# A minibinder against a DUF1364 protein

The target was a DUF1364 domain-containing protein from Alcaligenaceae: MDPVMLGRSRPIRRRRRTPRPTKTLYRNRELLDLAAGQPCLIRVPGVCCGDPATVVACHANESRFGKAKGLKSHDWAAAWGCWMCHQWVDSANNVSKMIRDAYLEDGIKRTRLAIMQLGKWPDEAEAGYQLVFGEAA

The starting design was an 84-residue minibinder: ERAEELLSKMSPEARIYQRNVYNKFKEFLKNPDKQSGETRRLIKSEKFKRFLQKQYEKAKKLSPEFGKIIKKLIDKMLEWIKSQ

This is the structural model for those sequences.
Amino acid sequence: MDPVMLGRSRPIRRRRRTPRPTKTLYRNRELLDLAAGQPCLIRVPGVCCGDPATVVACHANESRFGKAKGLKSHDWAAAWGCWMCHQWVDSANNVSKMIRDAYLEDGIKRTRLAIMQLGKWPDEAEAGYQLVFGEAA
Amino acid sequence: ERAEELLSKMSPEARIYQRNVYNKFKEFLKNPDKQSGETRRLIKSEKFKRFLQKQYEKAKKLSPEFGKIIKKLIDKMLEWIKSQ
């Protein structure tokens, strides 16, 4: 089984299963800096502090977003998260990674919409987003 | 142990939140070097100090004794942060 290209064939393992050389990781400091003072959009119940002062851009933790050892995921794959939610999605030991990643993914989607409402979502970020989420859907 | 006893006396919603604060502050102290890029900048900021103070005030309002436990954790966190 070969590491490989995006957008490939669809057996049930589908979609993809193994790491592939990631194209150039998207980096955009201005995009990350938009998080300052914004609401937490991860919003984990019972965890979220709701304090905009602690909100940063929280990078995704899955390889499909470009995450690799020693490398953060694409900068468009980040959610505005308060310190409490950020710590929870990255390291909560009493909750499965699948659940934590689901909250982070929802946060990423909400964050994209919020940035679009500000008129500041770049075309290149959208192209990356669509490679992950946008297939023929 | 004593923290769990005090937590058990809080309302369910307060208990859930306060336990998470307590656990995350303890986790910070156990592995403070795990704070990543943007978070390392955040934890050194006055904004983070104010956030910690707010957590102390929330805890103290629910239970003065639990507030003291949280304050001891905060003081250790700030001491570590200052040493960086």

The site centred on target W83, in a helix that also presented M84, H86 and Q87. Beside it lay loop residues G46, C49, D51, A53 and T54, with V56 on a strand and R29 on another helix. The binder met this surface mainly through helices 2, 3 and 4.

All structures and binding outcomes here were computed, and none was measured. Each round tested one substitution in the best design so far, called the template.

## Helix 4 and the aromatic centre

F51Y: predicted binding deteriorated sharply against the starting design, which remained the template. Binder F51, in helix 4, had packed against target C49, T54, W83 and M84. Tyrosine lost M84 and reached D51, while binder Q35 lost its hydrogen bonds to target W83 and Q87, and binder M77 met W83. A hydroxyl is costly to bury without a partner, which may explain the poor fit.

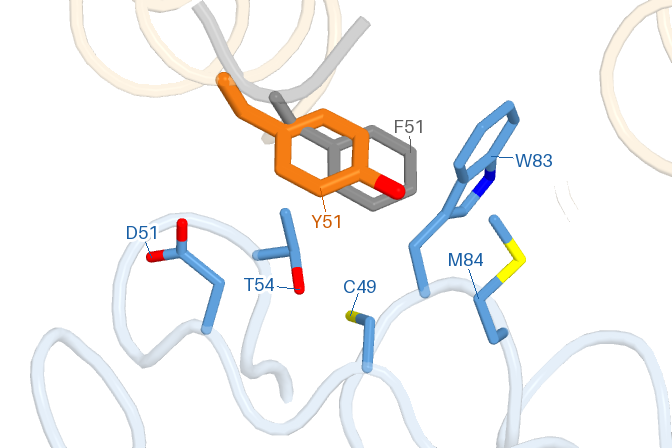
F51Y with target C49, D51, T54, W83 and M84, showing the old side chain in gray, the new in orange and target residues in blue. Only one of the repeated predictions is pictured each time, with dashes for its possible hydrogen bonds; the text counts only contacts that most of the models share.

## A loop and the edge of helix 2

Here S11P raised predicted binding and was carried forward into the template. Neither residue at this loop position made steady contact with the target, so contacts did not explain the gain. Proline restricts the backbone and may have steadied the approach to helix 2.

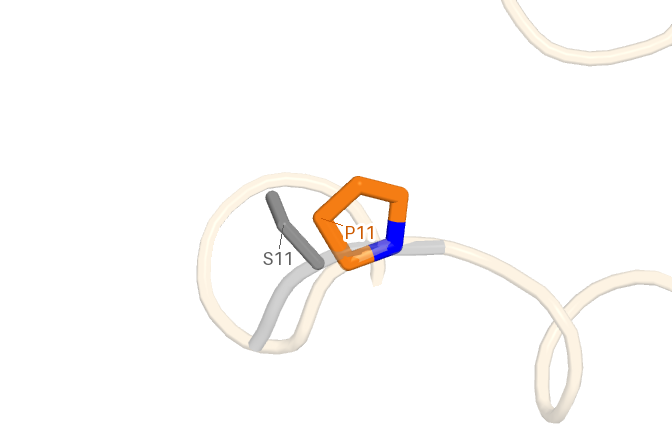
S11P, with no target residue close enough to be drawn.

Binding-wise, the E27S variant was predicted to be severely impaired, and it was dropped. Binder E27, in helix 2, had only grazed target S91, and serine made no steady contact. Binder Q35 again lost its hydrogen bonds, while F51 met target D51 and M77 met W83. So marginal a contact at position 27 hardly accounted for the size of the loss.

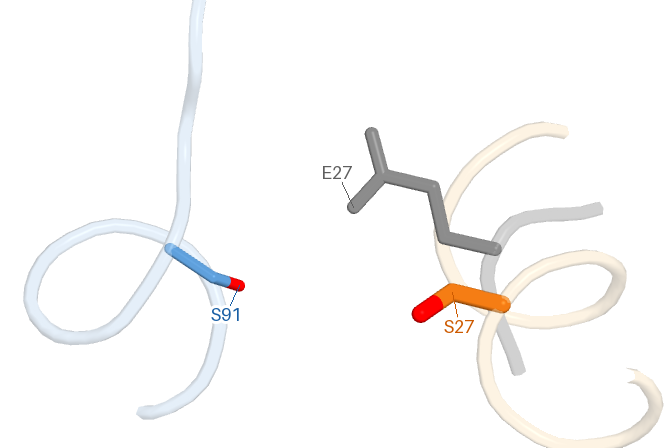
E27S with target S91.

## Helix 3 beside H86 and V56

T39F: modelled binding fell far below that of the template, which was retained. Binder T39 had hydrogen-bonded to target H86, whereas phenylalanine packed against V56, W83 and H86. Binder F28 and M77 gained contact with W83, but L42 lost it, F51 shifted from target M84 towards D51, and Q35 released Q87. The ring probably crowded its neighbours as well as removing a polar partner for the histidine.

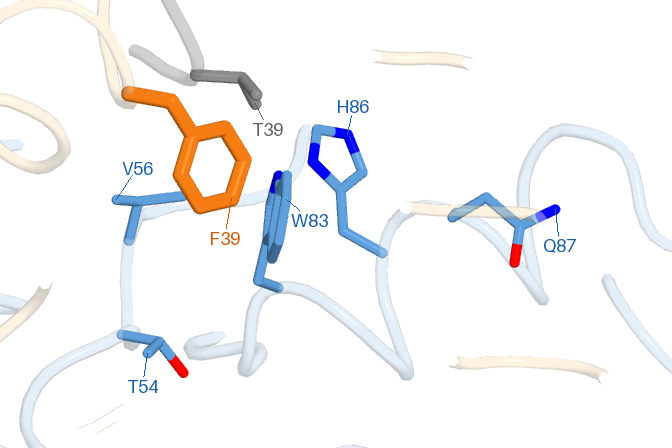
T39F with target T54, V56, W83, H86 and Q87.

Here L42S greatly lowered predicted binding and was discarded. Binder L42 had covered target T54, V56 and W83, but serine only brushed the first two. Binder Q35 also lost its bond to W83, which M77 now touched. A small polar residue probably left this largely nonpolar patch underfilled.

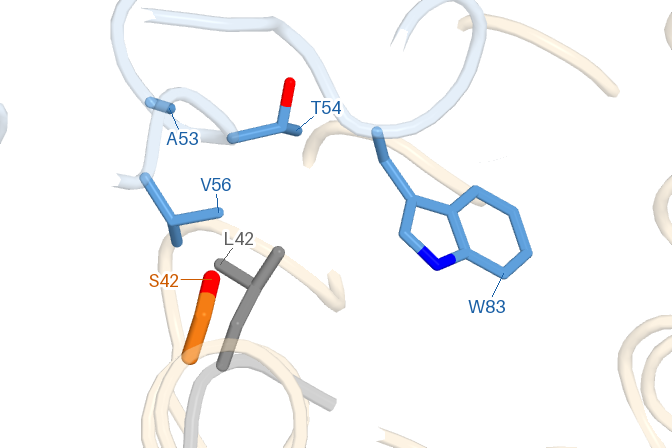
L42S with target A53, T54, V56 and W83.

## Helix 2 and the following loop

Binding-wise, the K24I variant was predicted to be improved, and the template became S11P+K24I. Binder K24 had lain against target W83, M84, Q87 and W88, and isoleucine kept all but W88. Binder N20 now packed on target V47, F28 reached W83 and E27 hydrogen-bonded to N93, although Q35 lost its bond to W83. Isoleucine plausibly supplied the packing of the lysine's carbon chain without bringing a charge against a hydrophobic surface.

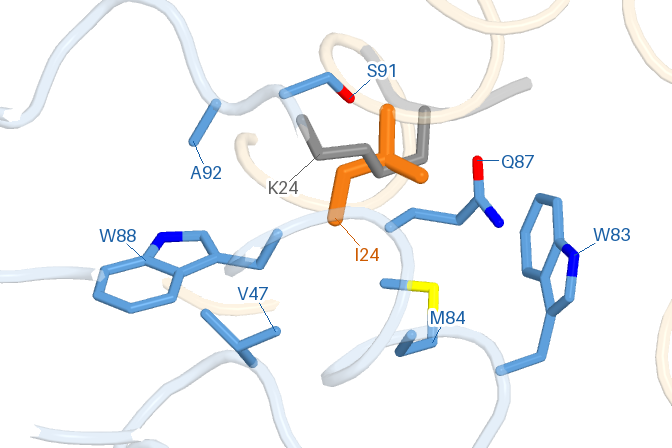
K24I with target V47, W83, M84, Q87, W88, S91 and A92.

Q35S: predicted binding held steady, so the template stood. Serine in this binder loop gave up the glutamine's hydrogen bond to target Q87, and the salt bridge from binder E38 to target R29 also disappeared. Both seemed dispensable, which cautioned against blaming the earlier losses on Q35 alone.

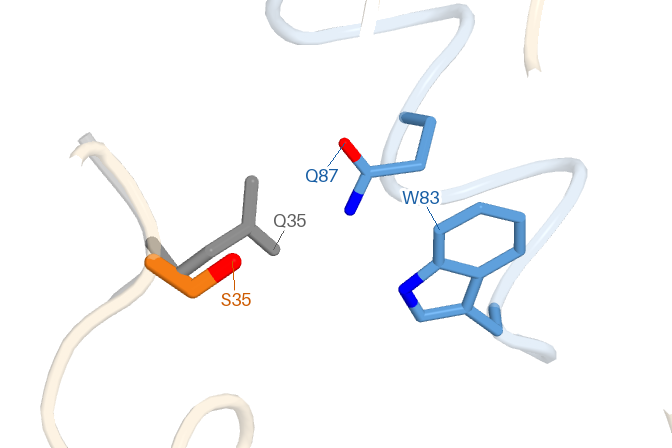
Q35S with target W83 and Q87.

Here Y17F kept modelled binding level and was not adopted. Both rings packed from helix 2 against target V47 and C49, suggesting that the ring supplied the contact and the hydroxyl added little.

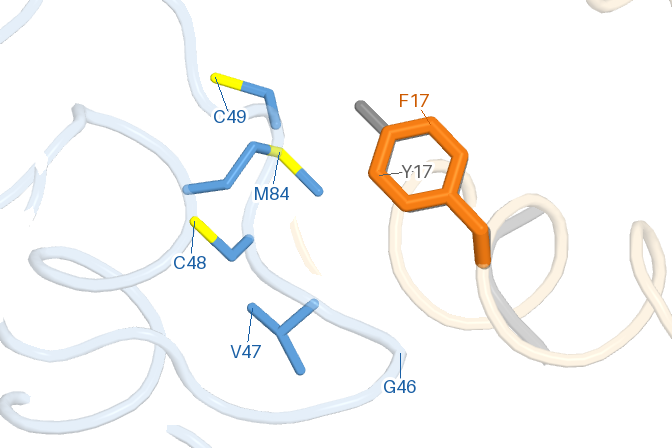
Y17F with target G46, V47, C48, C49 and M84.

Binding-wise, the E27S variant, now built on S11P+K24I, was predicted to be unchanged and was not kept. Serine lost the glutamate's hydrogen bond to target N93 and only skimmed S91. The same substitution had been very costly before, when that bond was absent. Its effect evidently depended on the template, perhaps because I24 made the interface more tolerant.

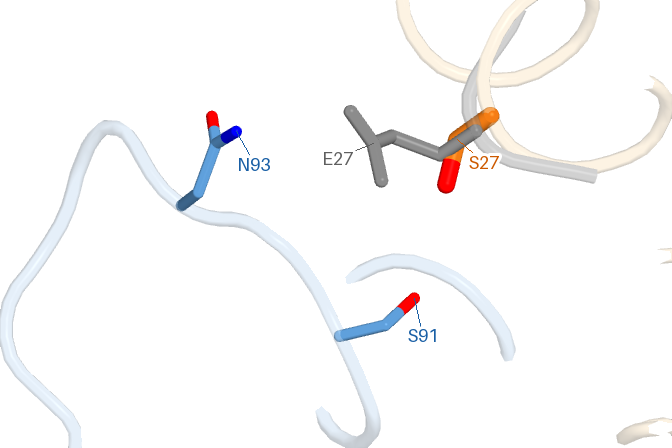
E27S with target S91 and N93.

## Packing and polar contacts along helices 3 and 4

L42I: computed binding stayed close to that of the template, and leucine remained. Isoleucine held target T54 and V56 but no longer reached W83. Set beside the serine result, this suggested that covering T54 and V56 mattered more than touching the tryptophan, although the templates differed.

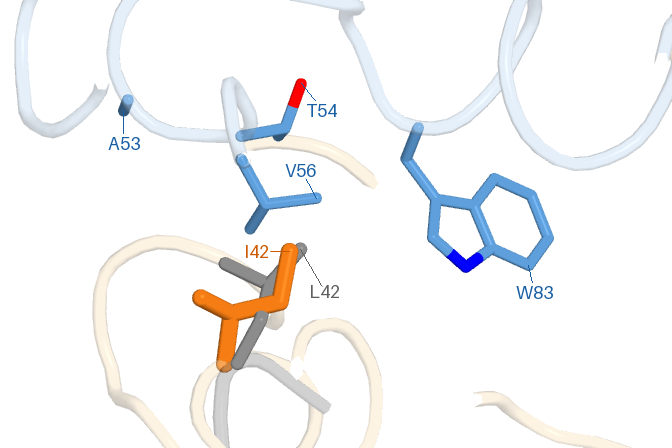
L42I with target A53, T54, V56 and W83.

Here K47Q left predicted binding steady and was set aside. Lysine and glutamine both packed from helix 4 against target A53. An alanine side chain offers no partner for a charge, so the carbon chain probably sufficed.

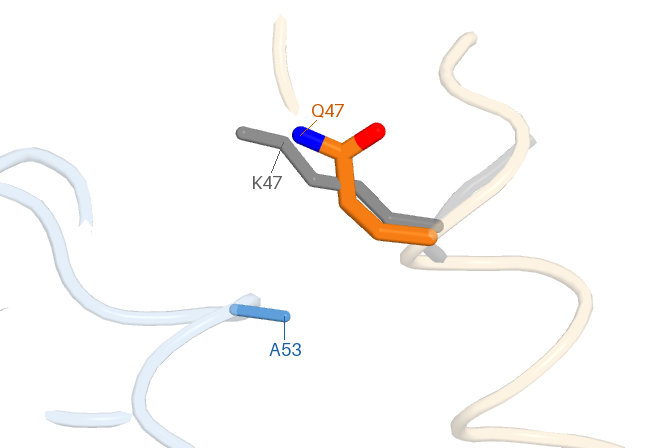
K47Q with target A53.

Binding-wise, the T39Q variant was modelled as unchanged, and threonine stayed. Glutamine preserved the hydrogen bond to target H86 and also packed against it, while binder Q35 regained its bond to W83. A longer side chain was thus tolerated when flexible and polar, but the added contacts brought no evident benefit.

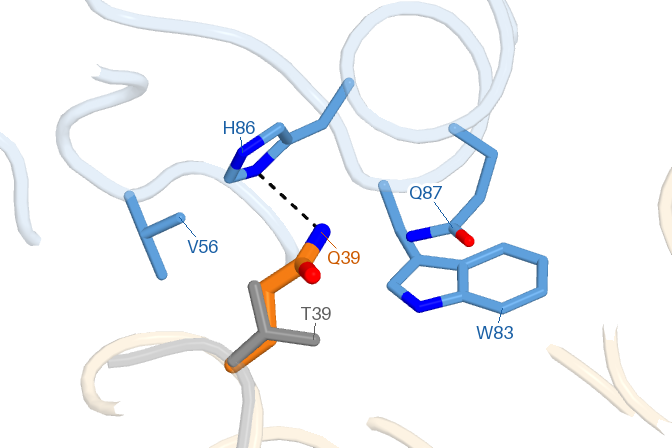
T39Q with target V56, W83, H86 and Q87.

F48I: expected binding matched the template, which carried on unaltered. Isoleucine in helix 4 packed against target W83 as phenylalanine had, and binder I24 picked up W88. The position appeared to accept aliphatic as well as aromatic bulk.

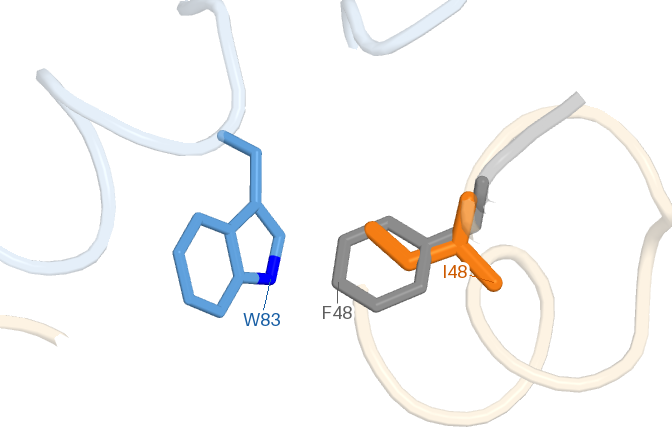
F48I with target W83.

Here E38F made little difference to predicted binding and was not retained. Binder E38, in helix 3, had paired with target R29 and packed on V56. Phenylalanine kept V56 and exchanged the salt bridge for packing on L32. Either the new contact compensated, or the ion pair had contributed little.

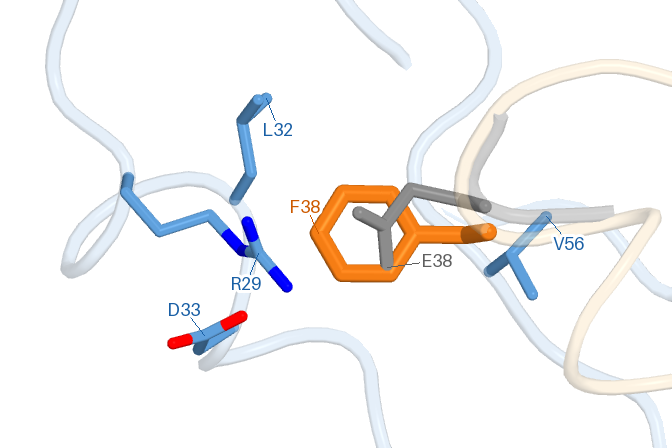
E38F with target R29, L32, D33 and V56.

## Around W83 and A53

Binding-wise, the M77I variant was predicted to be unchanged, and methionine was kept. Binder M77 had reached target W83 from helix 5, whereas isoleucine made no steady contact. Binder I24 again gained W88. The methionine therefore seemed peripheral to the packing around the tryptophan.

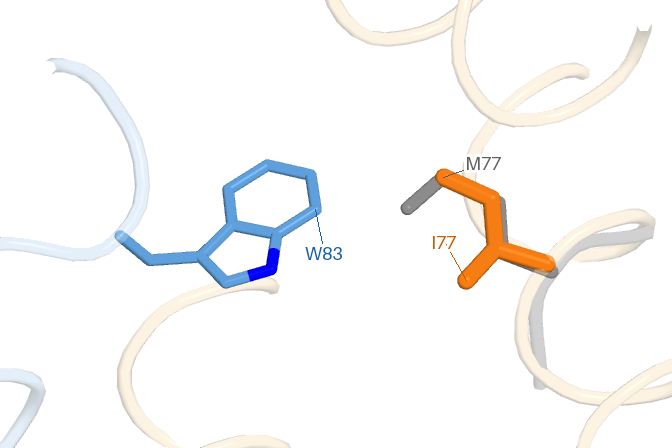
M77I with target W83.

L42F: modelled binding held steady and the template stayed as it was. Phenylalanine kept the leucine's contacts with target T54, V56 and W83 and added A53. The patch apparently had room for a ring but did not reward the extra bulk.

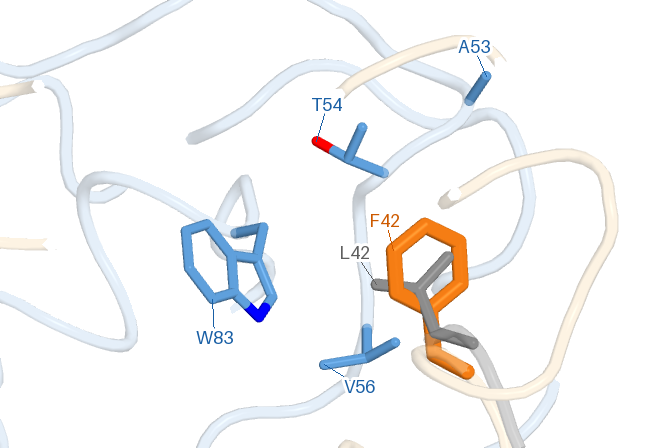
L42F with target A53, T54, V56 and W83.

Here T39S kept computed binding level and was not carried forward. Serine maintained the hydrogen bond to target H86, and binder Q35 recovered its bond to W83. Every tolerated residue at position 39 shared that link to the histidine, which pointed to hydrogen bonding as more important than length.

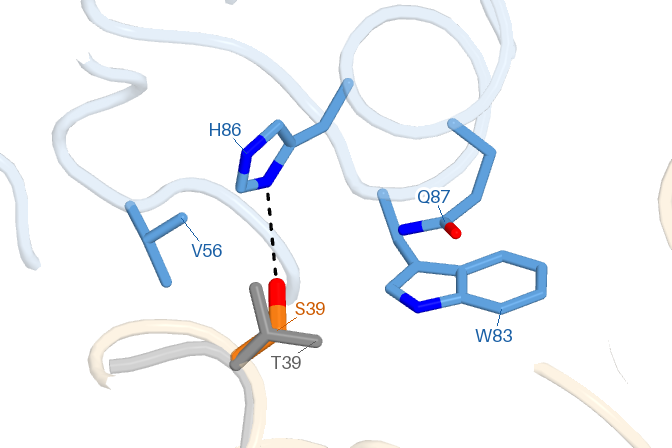
T39S with target V56, W83, H86 and Q87.

Binding-wise, the K47P variant was predicted to be unchanged and was not adopted. Proline scarcely touched target A53, where lysine had packed. Binder E38 lost its salt bridge to target R29, but binder R41 no longer lay near that like charge, so the changes may have offset each other. Proline was perhaps tolerated because the position lay near the start of helix 4.

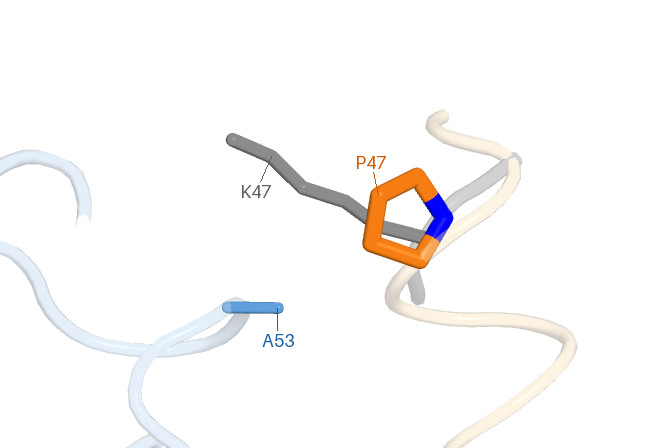
K47P with target A53.

## What the target asks of a binder

The best design was S11P+K24I, with far better predicted binding than the start and a confidently modelled interface: ERAEELLSKMPPEARIYQRNVYNIFKEFLKNPDKQSGETRRLIKSEKFKRFLQKQYEKAKKLSPEFGKIIKKLIDKMLEWIKSQ

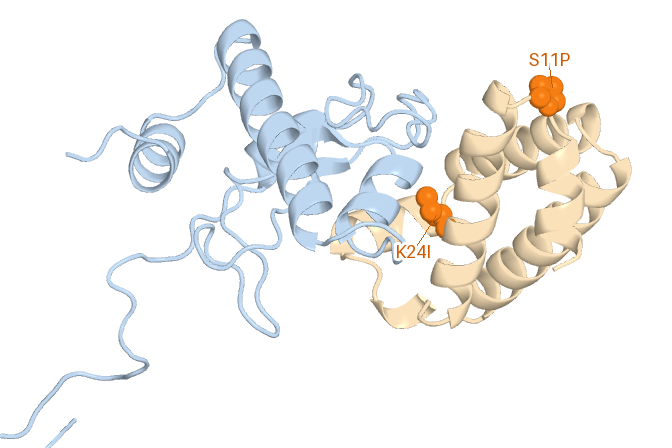
The whole final complex, with the target in pale blue, the binder in pale orange and the side chains that differ from the start as orange spheres.

The predictions favored a hydrophobic enclosure around target W83 and M84. In the binder, this meant isoleucine over lysine at position 24, phenylalanine at 51 and a sizeable nonpolar residue at 42 covering target T54 and V56. Either phenylalanine or isoleucine served at 48, and either tyrosine or phenylalanine at 17. Binder V21, F25 and F28 completed the enclosure but were never varied.

The models also favored a hydrogen-bonding residue at binder position 39, facing target H86, and proline at 11, away from the interface. Positions 35, 38, 47 and 77 tolerated the changes tried, as did 27 once I24 was present. The substitutions to avoid were tyrosine at 51, phenylalanine at 39 and serine at 42, with the caveat that each was tested only before K24I.